# A minibinder against a Borrelia cytosolic protein

The binder covers a largely hydrophobic stretch of beta strands on a cytosolic protein from Borrelia, along with the loops and helical residues that border it. The design is a 63-residue minibinder whose second helix lies across this surface, while its third helix touches the edge.

Target sequence: MILDIDTVQKYIIIILKKFKELVSEFDIEIINTYNHPYLSKLNVKKQNVLVIKFDNVEGLFTHNSRTGAFYDNVNEFSIFFMLYFVNFINNESERTVYSRNMKLHSLFSDFLHDSQSHKFTIDSSDEYNILLNIFIYNVSNLNQSGFLKLNAAHNNLAYCSSCTFKANLQIIEKLKET

Starting binder sequence: MREAEEVLKAAEQSDDDGVTLILIIYQSDLVTAMKRSKTDEERRAAARAIGQEFVDDYRRHLS

Modelled complex:
């Protein structure tokens, strides 16, 4: 049993939610533009937004391994995604907002570095458990789009920067002991 | 893309928070694509793709 791509993307979102809780003082809102139930509930007064865009899937491997007294099926692949760190100015200097944007990138880098692989156990059927191991790392330079003026109806500014990340995933179908 | 231009004009007049974020991402993607493109053909292809994604995001937000 192989997890579909939508399910894998949900687990990547769960990892981002762990980061959000780690840095809870920033009150981050996580937005996924492809699965957008969150856009209708977005409140601009939340000053710190993390937008995720999923990209292509690379490399799909299947191999068998023996773990203990039973056999497993292992699938490995990668999914690319972009993260946008968007920080709105609200009665603040541009310097303060820029510094907050850079700090969030540094904290996210620390979160990925200190992370002991993100592991999930999924009870998928009577016959199988699914073990999901996810490793996320930066694969691009930081792109700084700068302060963007949003529209003529609003004189809002936001600082936006982005990076591309690669999630390497191992999906292990582990037979339940009989 | 005349549809993308019409959607952009509507989006720029909106006070909706979701539309604001979609505009920011669109602008950010355009800046990134213009910096990375080496030929006019690459720029036009990137702009077309980014414009279509913007239209899709905008319409999905409204639905």
């Amino acid at each position: 049993m192989i997890l579909d791509i939508d399910t894998v993307q949900k687990y990547i979102i769960i990892i981002l939610k762990k980061f959000k809780e780690l840095v809870s003082e920033f009150d981050i809102e996580i937005i996924n533009t492809y699965n957008h139930p969150y856009l209708s509930k977005l409140n601009v007064k939340k000053q710190n937004v993390l937008v995720i865009k999923f990209d292509n899937v690379e490399g799909l491997f299947t191999h068998n391994s023996r773990t203990g007294a039973f056999y497993d099926n292992v699938n490995e692949f990668s999914i690319f995604f972009m993260l946008y760190f968007v920080n709105f100015i609200n009665n603040e200097s541009e310097r303060t907002v820029y510094s907050r944007n850079m700090k969030l990138h540094s904290l996210f880098s620390d979160f990925l570095h200190d992370s002991q692989s993100h592991k999930f156990t999924i009870d998928s059927s009577d016959e199988y458990n699914i073990l999901l191991n996810i490793f996320i790392y930066n694969v691009s330079n930081l792109n700084q789009s700068g302060f963007l003026k949003l529209n003529a109806a609003h004189n809002n500014l936001a600082y936006c920067s982005s990076c591309t990340f690669k999630a390497n995933l191992q999906i292990i179908e582990k037979l339940k002991e009989t | 893309m005349r549809e993308a231009e019409e959607v952009l004009k509507a989006a720029e007049q909106s006070d909706d928070d979701g539309v604001t974020l979609i505009l920011i991402i669109y602008q950010s993607d355009l800046v990134t694509a213009m910096k990375r493109s080496k030929t006019d053909e690459e720029r036009r292809a990137a702009a077309r793709a980014i414009g279509q994604e913007f239209v899709d995001d905008y319409r999905r937000h409204l639905s």

All structures and binding effects described here come from computation, and none is measured in a laboratory. Each variant is made from the running best, initially the starting binder, and compared with it. Swaps are always in the binder.

## 1. Asp29 to Glu

Asp29, in helix 2, forms a salt bridge with target Lys53, and both hydrogen-bonds to and rests against target Tyr84. With Glu, predicted binding is reduced, and the swap is dropped. No reliable pose emerges, but since the charge is the same, the extra methylene may push the carboxylate out of position.

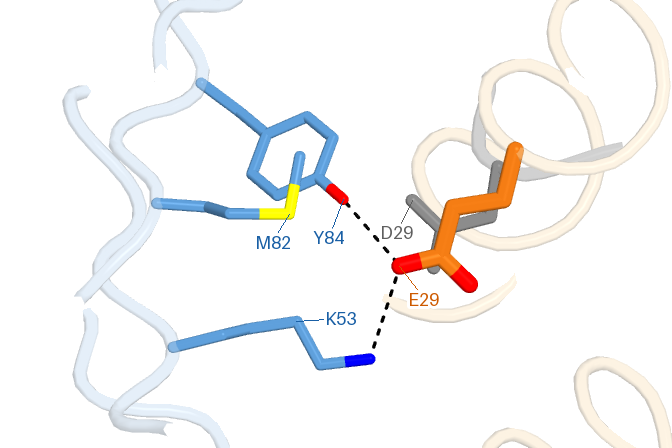
Asp29 to Glu, with the old side chain gray, the new one orange, and target Lys53, Met82 and Tyr84 blue. Only one of the repeated predictions is pictured each time, with dashes for its possible hydrogen bonds; the text follows the consensus of the predictions, so the two can differ.

## 2. Glu12 to Asp and Ile24 to Met

Glu12, in helix 1, only grazes target Asn151, whereas Ile24, in helix 2, sits against target Val86, Phe88, Leu150 and Cys160. The pair is computed to be unfavorable and is set aside. The variant cannot be placed with confidence; Ile24 is the likelier cause, given its closer packing.

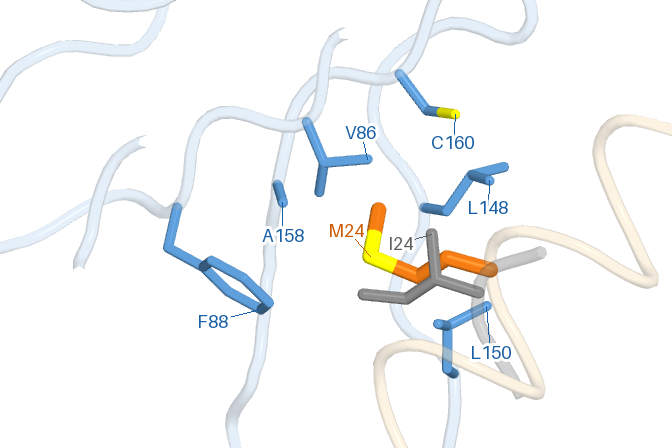
Ile24 to Met among target Val86, Phe88, Leu150 and Cys160.

## 3. Glu53 to Gln

Binder Glu53, in helix 3, lies against target Lys53 and forms a salt bridge with it. Predicted binding is essentially unchanged, so Glu stays. Gln only brushes the lysine, and binder Ile25 and Asp29 lose some packing, while binder Glu12 gains a backbone hydrogen bond with target Ala152. This salt bridge may contribute little, or the new bond may offset its loss.

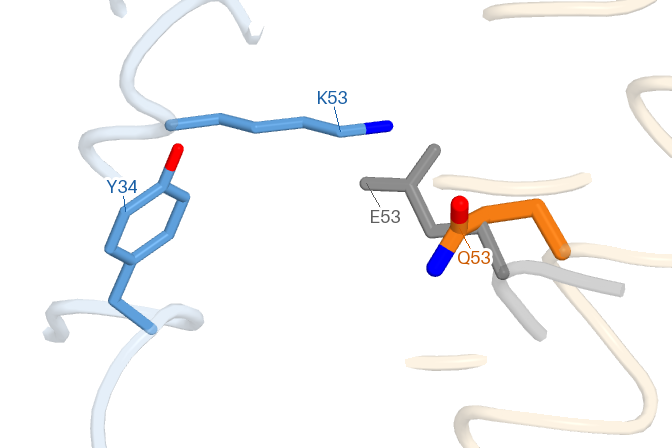
Glu53 to Gln beside target Tyr34 and Lys53.

## 4. Leu21 to Ser

Leu21, in helix 2, nestles among target Ile31, Leu42, Val49, Val51 and Val86. The Ser variant is a far poorer predicted binder and is discarded. It has no dependable pose, but a small polar side chain would presumably leave this hydrophobic pocket unfilled.

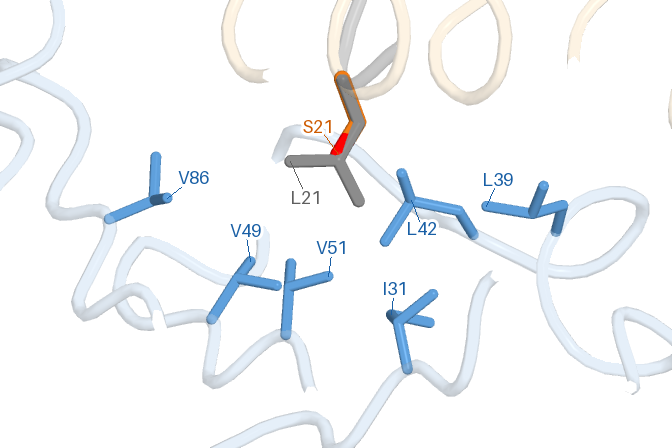
Leu21 to Ser, overlaid on the earlier pose, with target Ile31, Leu42, Val49, Val51 and Val86.

## 5. Ile24 to Met

This time the swap comes alone, at the residue touching target Val86, Phe88, Leu150 and Cys160. The variant is expected to be a weaker binder, so Ile stays. Met is therefore enough to cause a loss without any change at binder position 12. The pose is uncertain, but its long, flexible chain may fit less well than a compact, branched one.

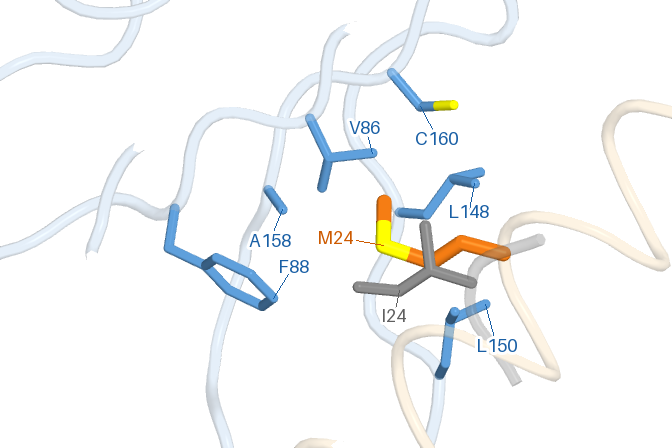
Ile24 to Met facing target Val86, Phe88, Leu150 and Ala158.

## 6. Ser28 to Ile

Ser28, in helix 2, hydrogen-bonds to target Ser145. Predicted binding is reduced with Ile, which is not kept. No trustworthy pose results. Ile lacks a hydroxyl for that bond, and its branching close to the backbone may be awkward here.

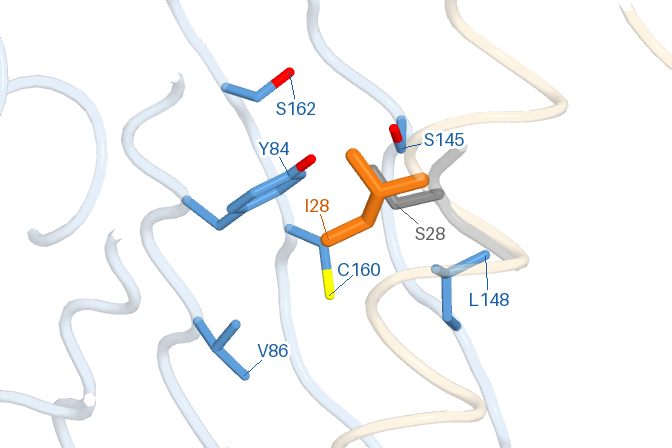
Ser28 to Ile near target Tyr84, Ser145, Cys160 and Ser162.

## 7. Leu21 to Tyr and Ser28 to Asp

Leu21 fills the target's aliphatic pocket, and Ser28 bonds to target Ser145. Together the swaps are computed to be strongly unfavorable, and neither is retained. The binding mode is unresolved. Tyr may overfill the pocket and Asp may bring an unpaired charge to the interface, but their effects cannot be separated.

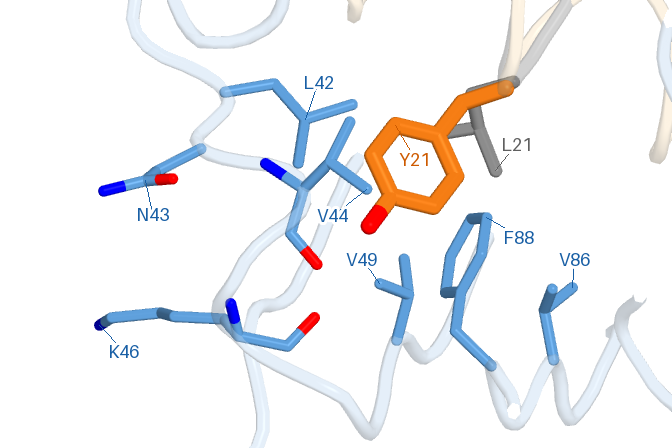
Leu21 to Tyr, overlaid on the earlier pose, with target Leu42, Val49, Val86 and Phe88.

## 8. Gln27 to Leu

Gln27, in helix 2, lightly touches target Leu148, Lys149 and Leu150. Leu makes a poorer predicted binder, so Gln remains. There is no firm pose to explain this, though a polar amide may suit the loop's backbone despite the nearby leucines.

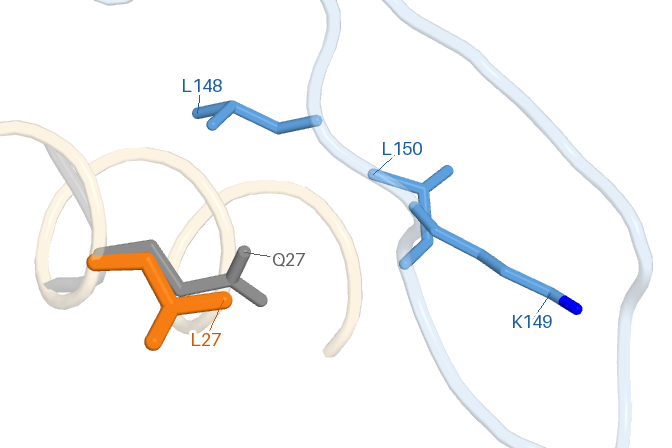
Gln27 to Leu, overlaid on the earlier pose, with target Leu148, Lys149 and Leu150.

## 9. Asp15 to Tyr and Gln27 to Ile

Asp15, in a binder loop, makes no lasting target contact, and Gln27 skims target Leu148 through Leu150. Predicted binding is reduced, and both swaps are dropped. The new contacts are uncertain. The result fits a preference for polarity at position 27, although Tyr15 could also be responsible.

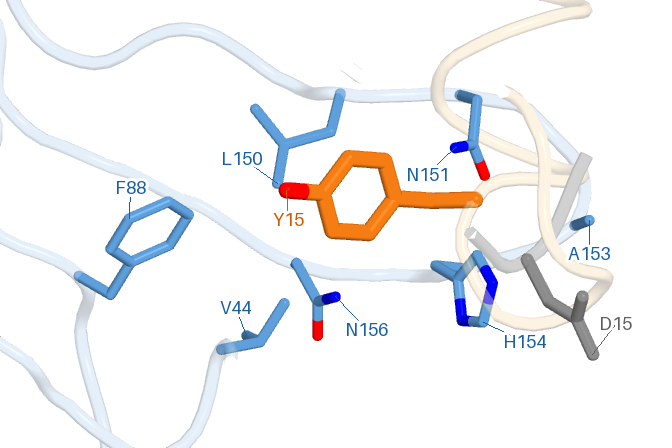
Asp15 to Tyr, overlaid on the earlier pose, with target Val44, Asn151, His154 and Asn156.

## 10. Thr32 to Ile

Thr32, in helix 2, rests against target Asn143. Predicted binding is greatly improved, and this variant becomes the running best. Ile touches the same Asn143. Elsewhere, binder Gln27 gains a hydrogen bond to the backbone of target Lys149, while binder Ile25 and Glu53 stop packing against target Lys53. These contacts hardly explain so large a gain. Ile may offer better nonpolar packing, or steady the helix, since it favors helices more than Thr does.

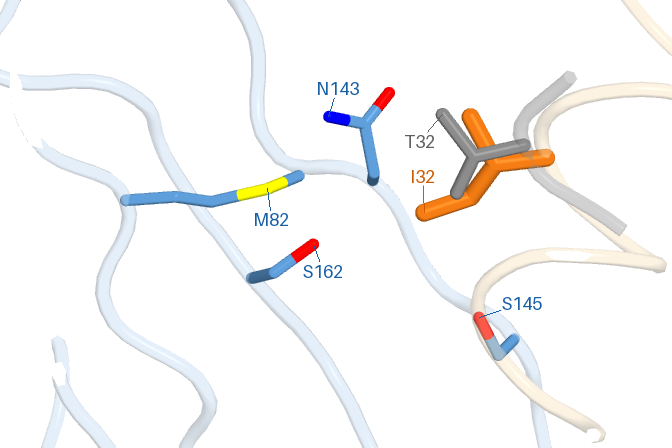
Thr32 to Ile beside target Met82, Asn143, Ser145 and Ser162.

## 11. Leu21 to Ser

The swap now meets a binder carrying Ile32, with Leu21 still in the pocket around target Val49 and Val51. The result is expected to be a much weaker binder and is discarded. No convincing pose is found, suggesting that Ile32 cannot make up for an empty pocket.

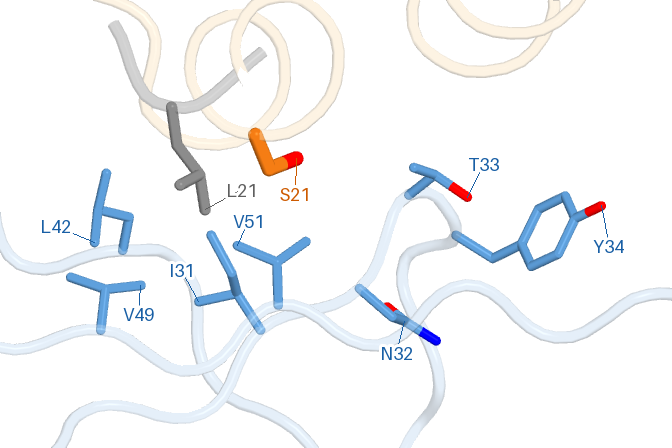
Leu21 to Ser near target Ile31, Leu42, Val49 and Val51.

## 12. Ile25 to Phe

Ile25, in helix 2, lies against target Val51 and Tyr84. Phe is computed to be highly unfavorable, so Ile stays. The variant has no clear placement; the rigid ring is probably too large for the space between the helix and the target's strands.

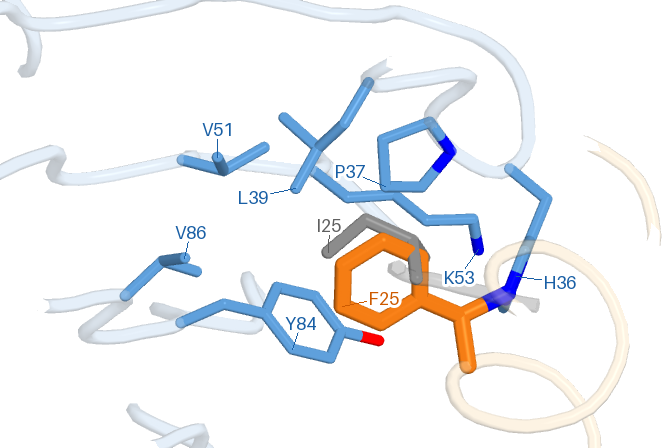
Ile25 to Phe near target Val51, Lys53, Tyr84 and Val86.

## 13. Ser28 to Tyr

In the running best, Ser28 hydrogen-bonds to target Ser145 through both backbone and side chain. The Tyr variant is a better predicted binder and is carried forward. The ring packs against target Tyr84, Asn143 through Ser145, and Cys160 through Ser162. Tyr28 also hydrogen-bonds to the backbones of target Asn143 and Ser162 and to the Ser162 side chain.

Filling this recess while satisfying its polar groups, which Ile could not do, likely explains the gain. It comes despite binder Ile24 losing touch with target Val86 and Cys160, and binder Gln27 with target Leu148.

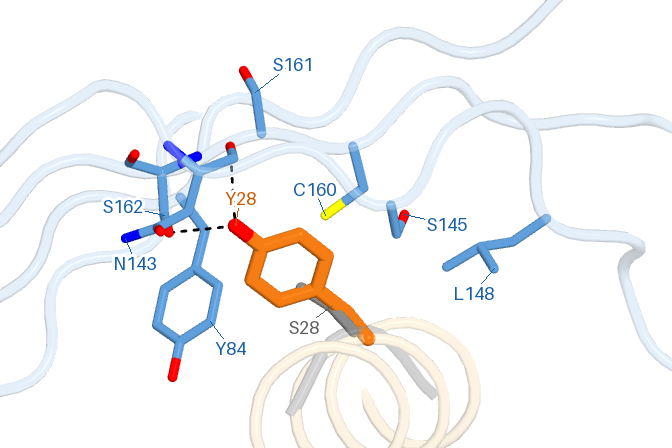
Ser28 to Tyr among target Tyr84, Asn143, Ser145, Cys160 and Ser162.

## 14. Glu12 to Gln and Ile24 to Val

Glu12 just reaches target Asn151, and Ile24 now leans on target Phe88 and Leu150. Predicted binding is improved, and both swaps join the running best. Gln12 makes only glancing contact with target Asn151 and Ala153. Val24 keeps the partners of Ile and adds target Ala158 and Cys160, while binder Ile22 and Asp57 settle against target Tyr34. The shorter branched side chain may let the helix seat more closely, but neither swap is tested alone.

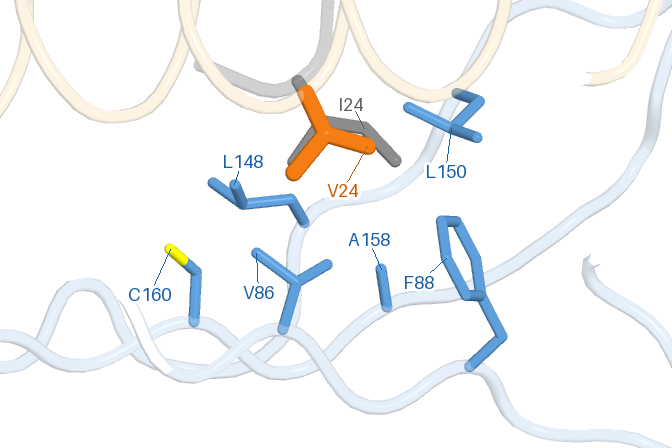
Ile24 to Val among target Phe88, Leu150, Ala158 and Cys160.

## 15. Asp17 to Ile

Asp17, early in helix 2, touches target Val44 and hydrogen-bonds to its backbone. Ile is computed to be unfavorable and is not adopted. It still touches Val44 but cannot form the bond. Binder Leu21 trades target Leu42 for Phe88, and binder Ile22 and Asp57 lose target Tyr34. The hydrogen bond probably helps position this end of the helix.

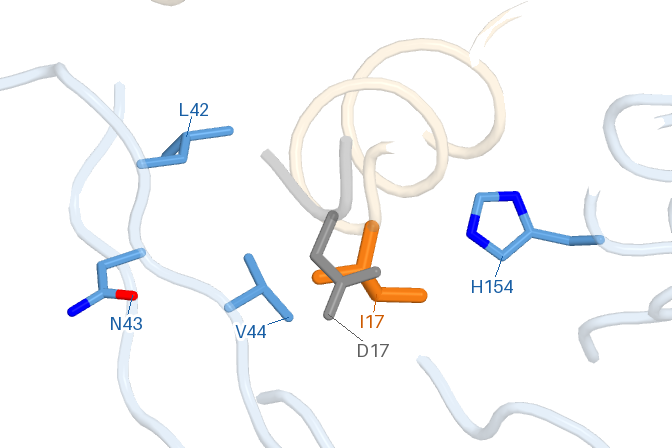
Asp17 to Ile beside target Leu42, Asn43, Val44 and His154.

## 16. Leu21 to Gln

Leu21 remains surrounded by target Ile31, Leu42, Val49, Val51 and Val86. Predicted binding is sharply reduced, so Leu is kept. No reliable pose is available. Gln is close to Leu in size, which suggests that the pocket needs nonpolar character as well as bulk.

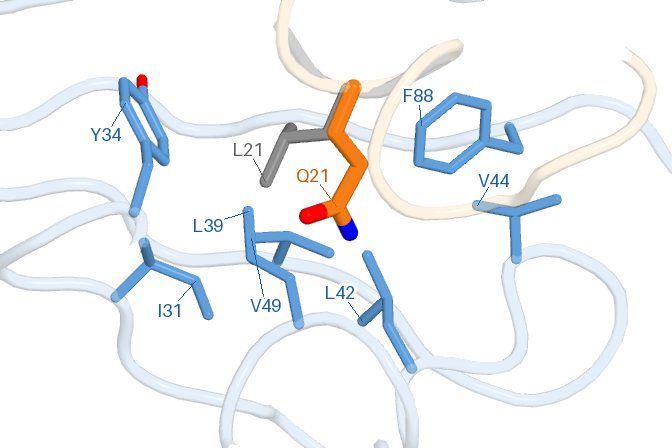
Leu21 to Gln, overlaid on the earlier pose, with target Ile31, Leu42, Val49 and Phe88.

## 17. Tyr28 to Asn

Tyr28 fills the recess between target Tyr84, Ser145 and Cys160, bonding to target Asn143 and Ser162. Asn gives a far poorer predicted binder, and Tyr stays. Asn still touches Tyr84, Ser145 and Cys160 and hydrogen-bonds to Ser145 and Ser162, while binder Ile32 regains contact with target Asn143. However, the bonds to the target backbone are lost, as is packing against Gln144 and Ser161. Polarity apparently cannot replace the ring's reach and surface.

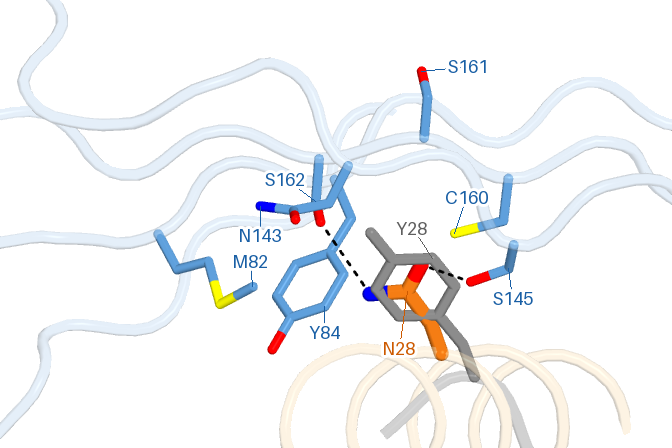
Tyr28 to Asn among target Tyr84, Asn143, Ser145, Cys160 and Ser162.

## The overall best design

Variant 14 is the overall best, carrying Glu12 to Gln, Ile24 to Val, Ser28 to Tyr and Thr32 to Ile. It is expected to be a much stronger binder than the start, and its interface is modelled with confidence.

Final binder sequence: MREAEEVLKAAQQSDDDGVTLILVIYQYDLVIAMKRSKTDEERRAAARAIGQEFVDDYRRHLS

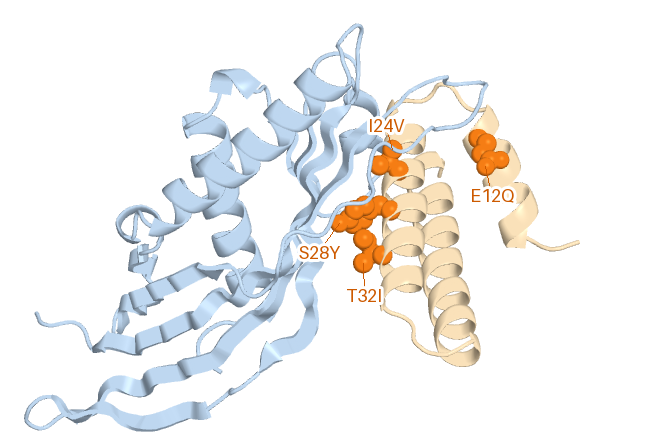
The final complex, with the target pale blue, the binder pale orange, and side chains that differ from the start as orange spheres.

## What this target wants from a binder

The predictions favor a helix that lays modestly sized aliphatic side chains on the target's strands. Binder Leu21 fills the pocket around target Val49, Val24 faces target Phe88 and Leu150, and Ile25 meets target Val51 and Tyr84. Further along, they favor Tyr28, which combines broad packing with hydrogen bonds to target Asn143 and Ser162. They also strongly favor Ile over Thr at position 32, although it has no steady target contact in the final model.

Around this core, the predictions favor keeping binder Asp17 for the backbone of target Val44, Asp29 for target Lys53 and Tyr84, and Gln27 beside target Leu148. The charge on binder Glu53 appears to matter less.

The swaps to avoid, as modelled, are above all polar residues at binder position 21, Phe at 25 and Asn in place of Tyr at 28. Met at 24, Ile at 17 or 28, Leu at 27 and the longer Glu at 29 also reduce predicted binding.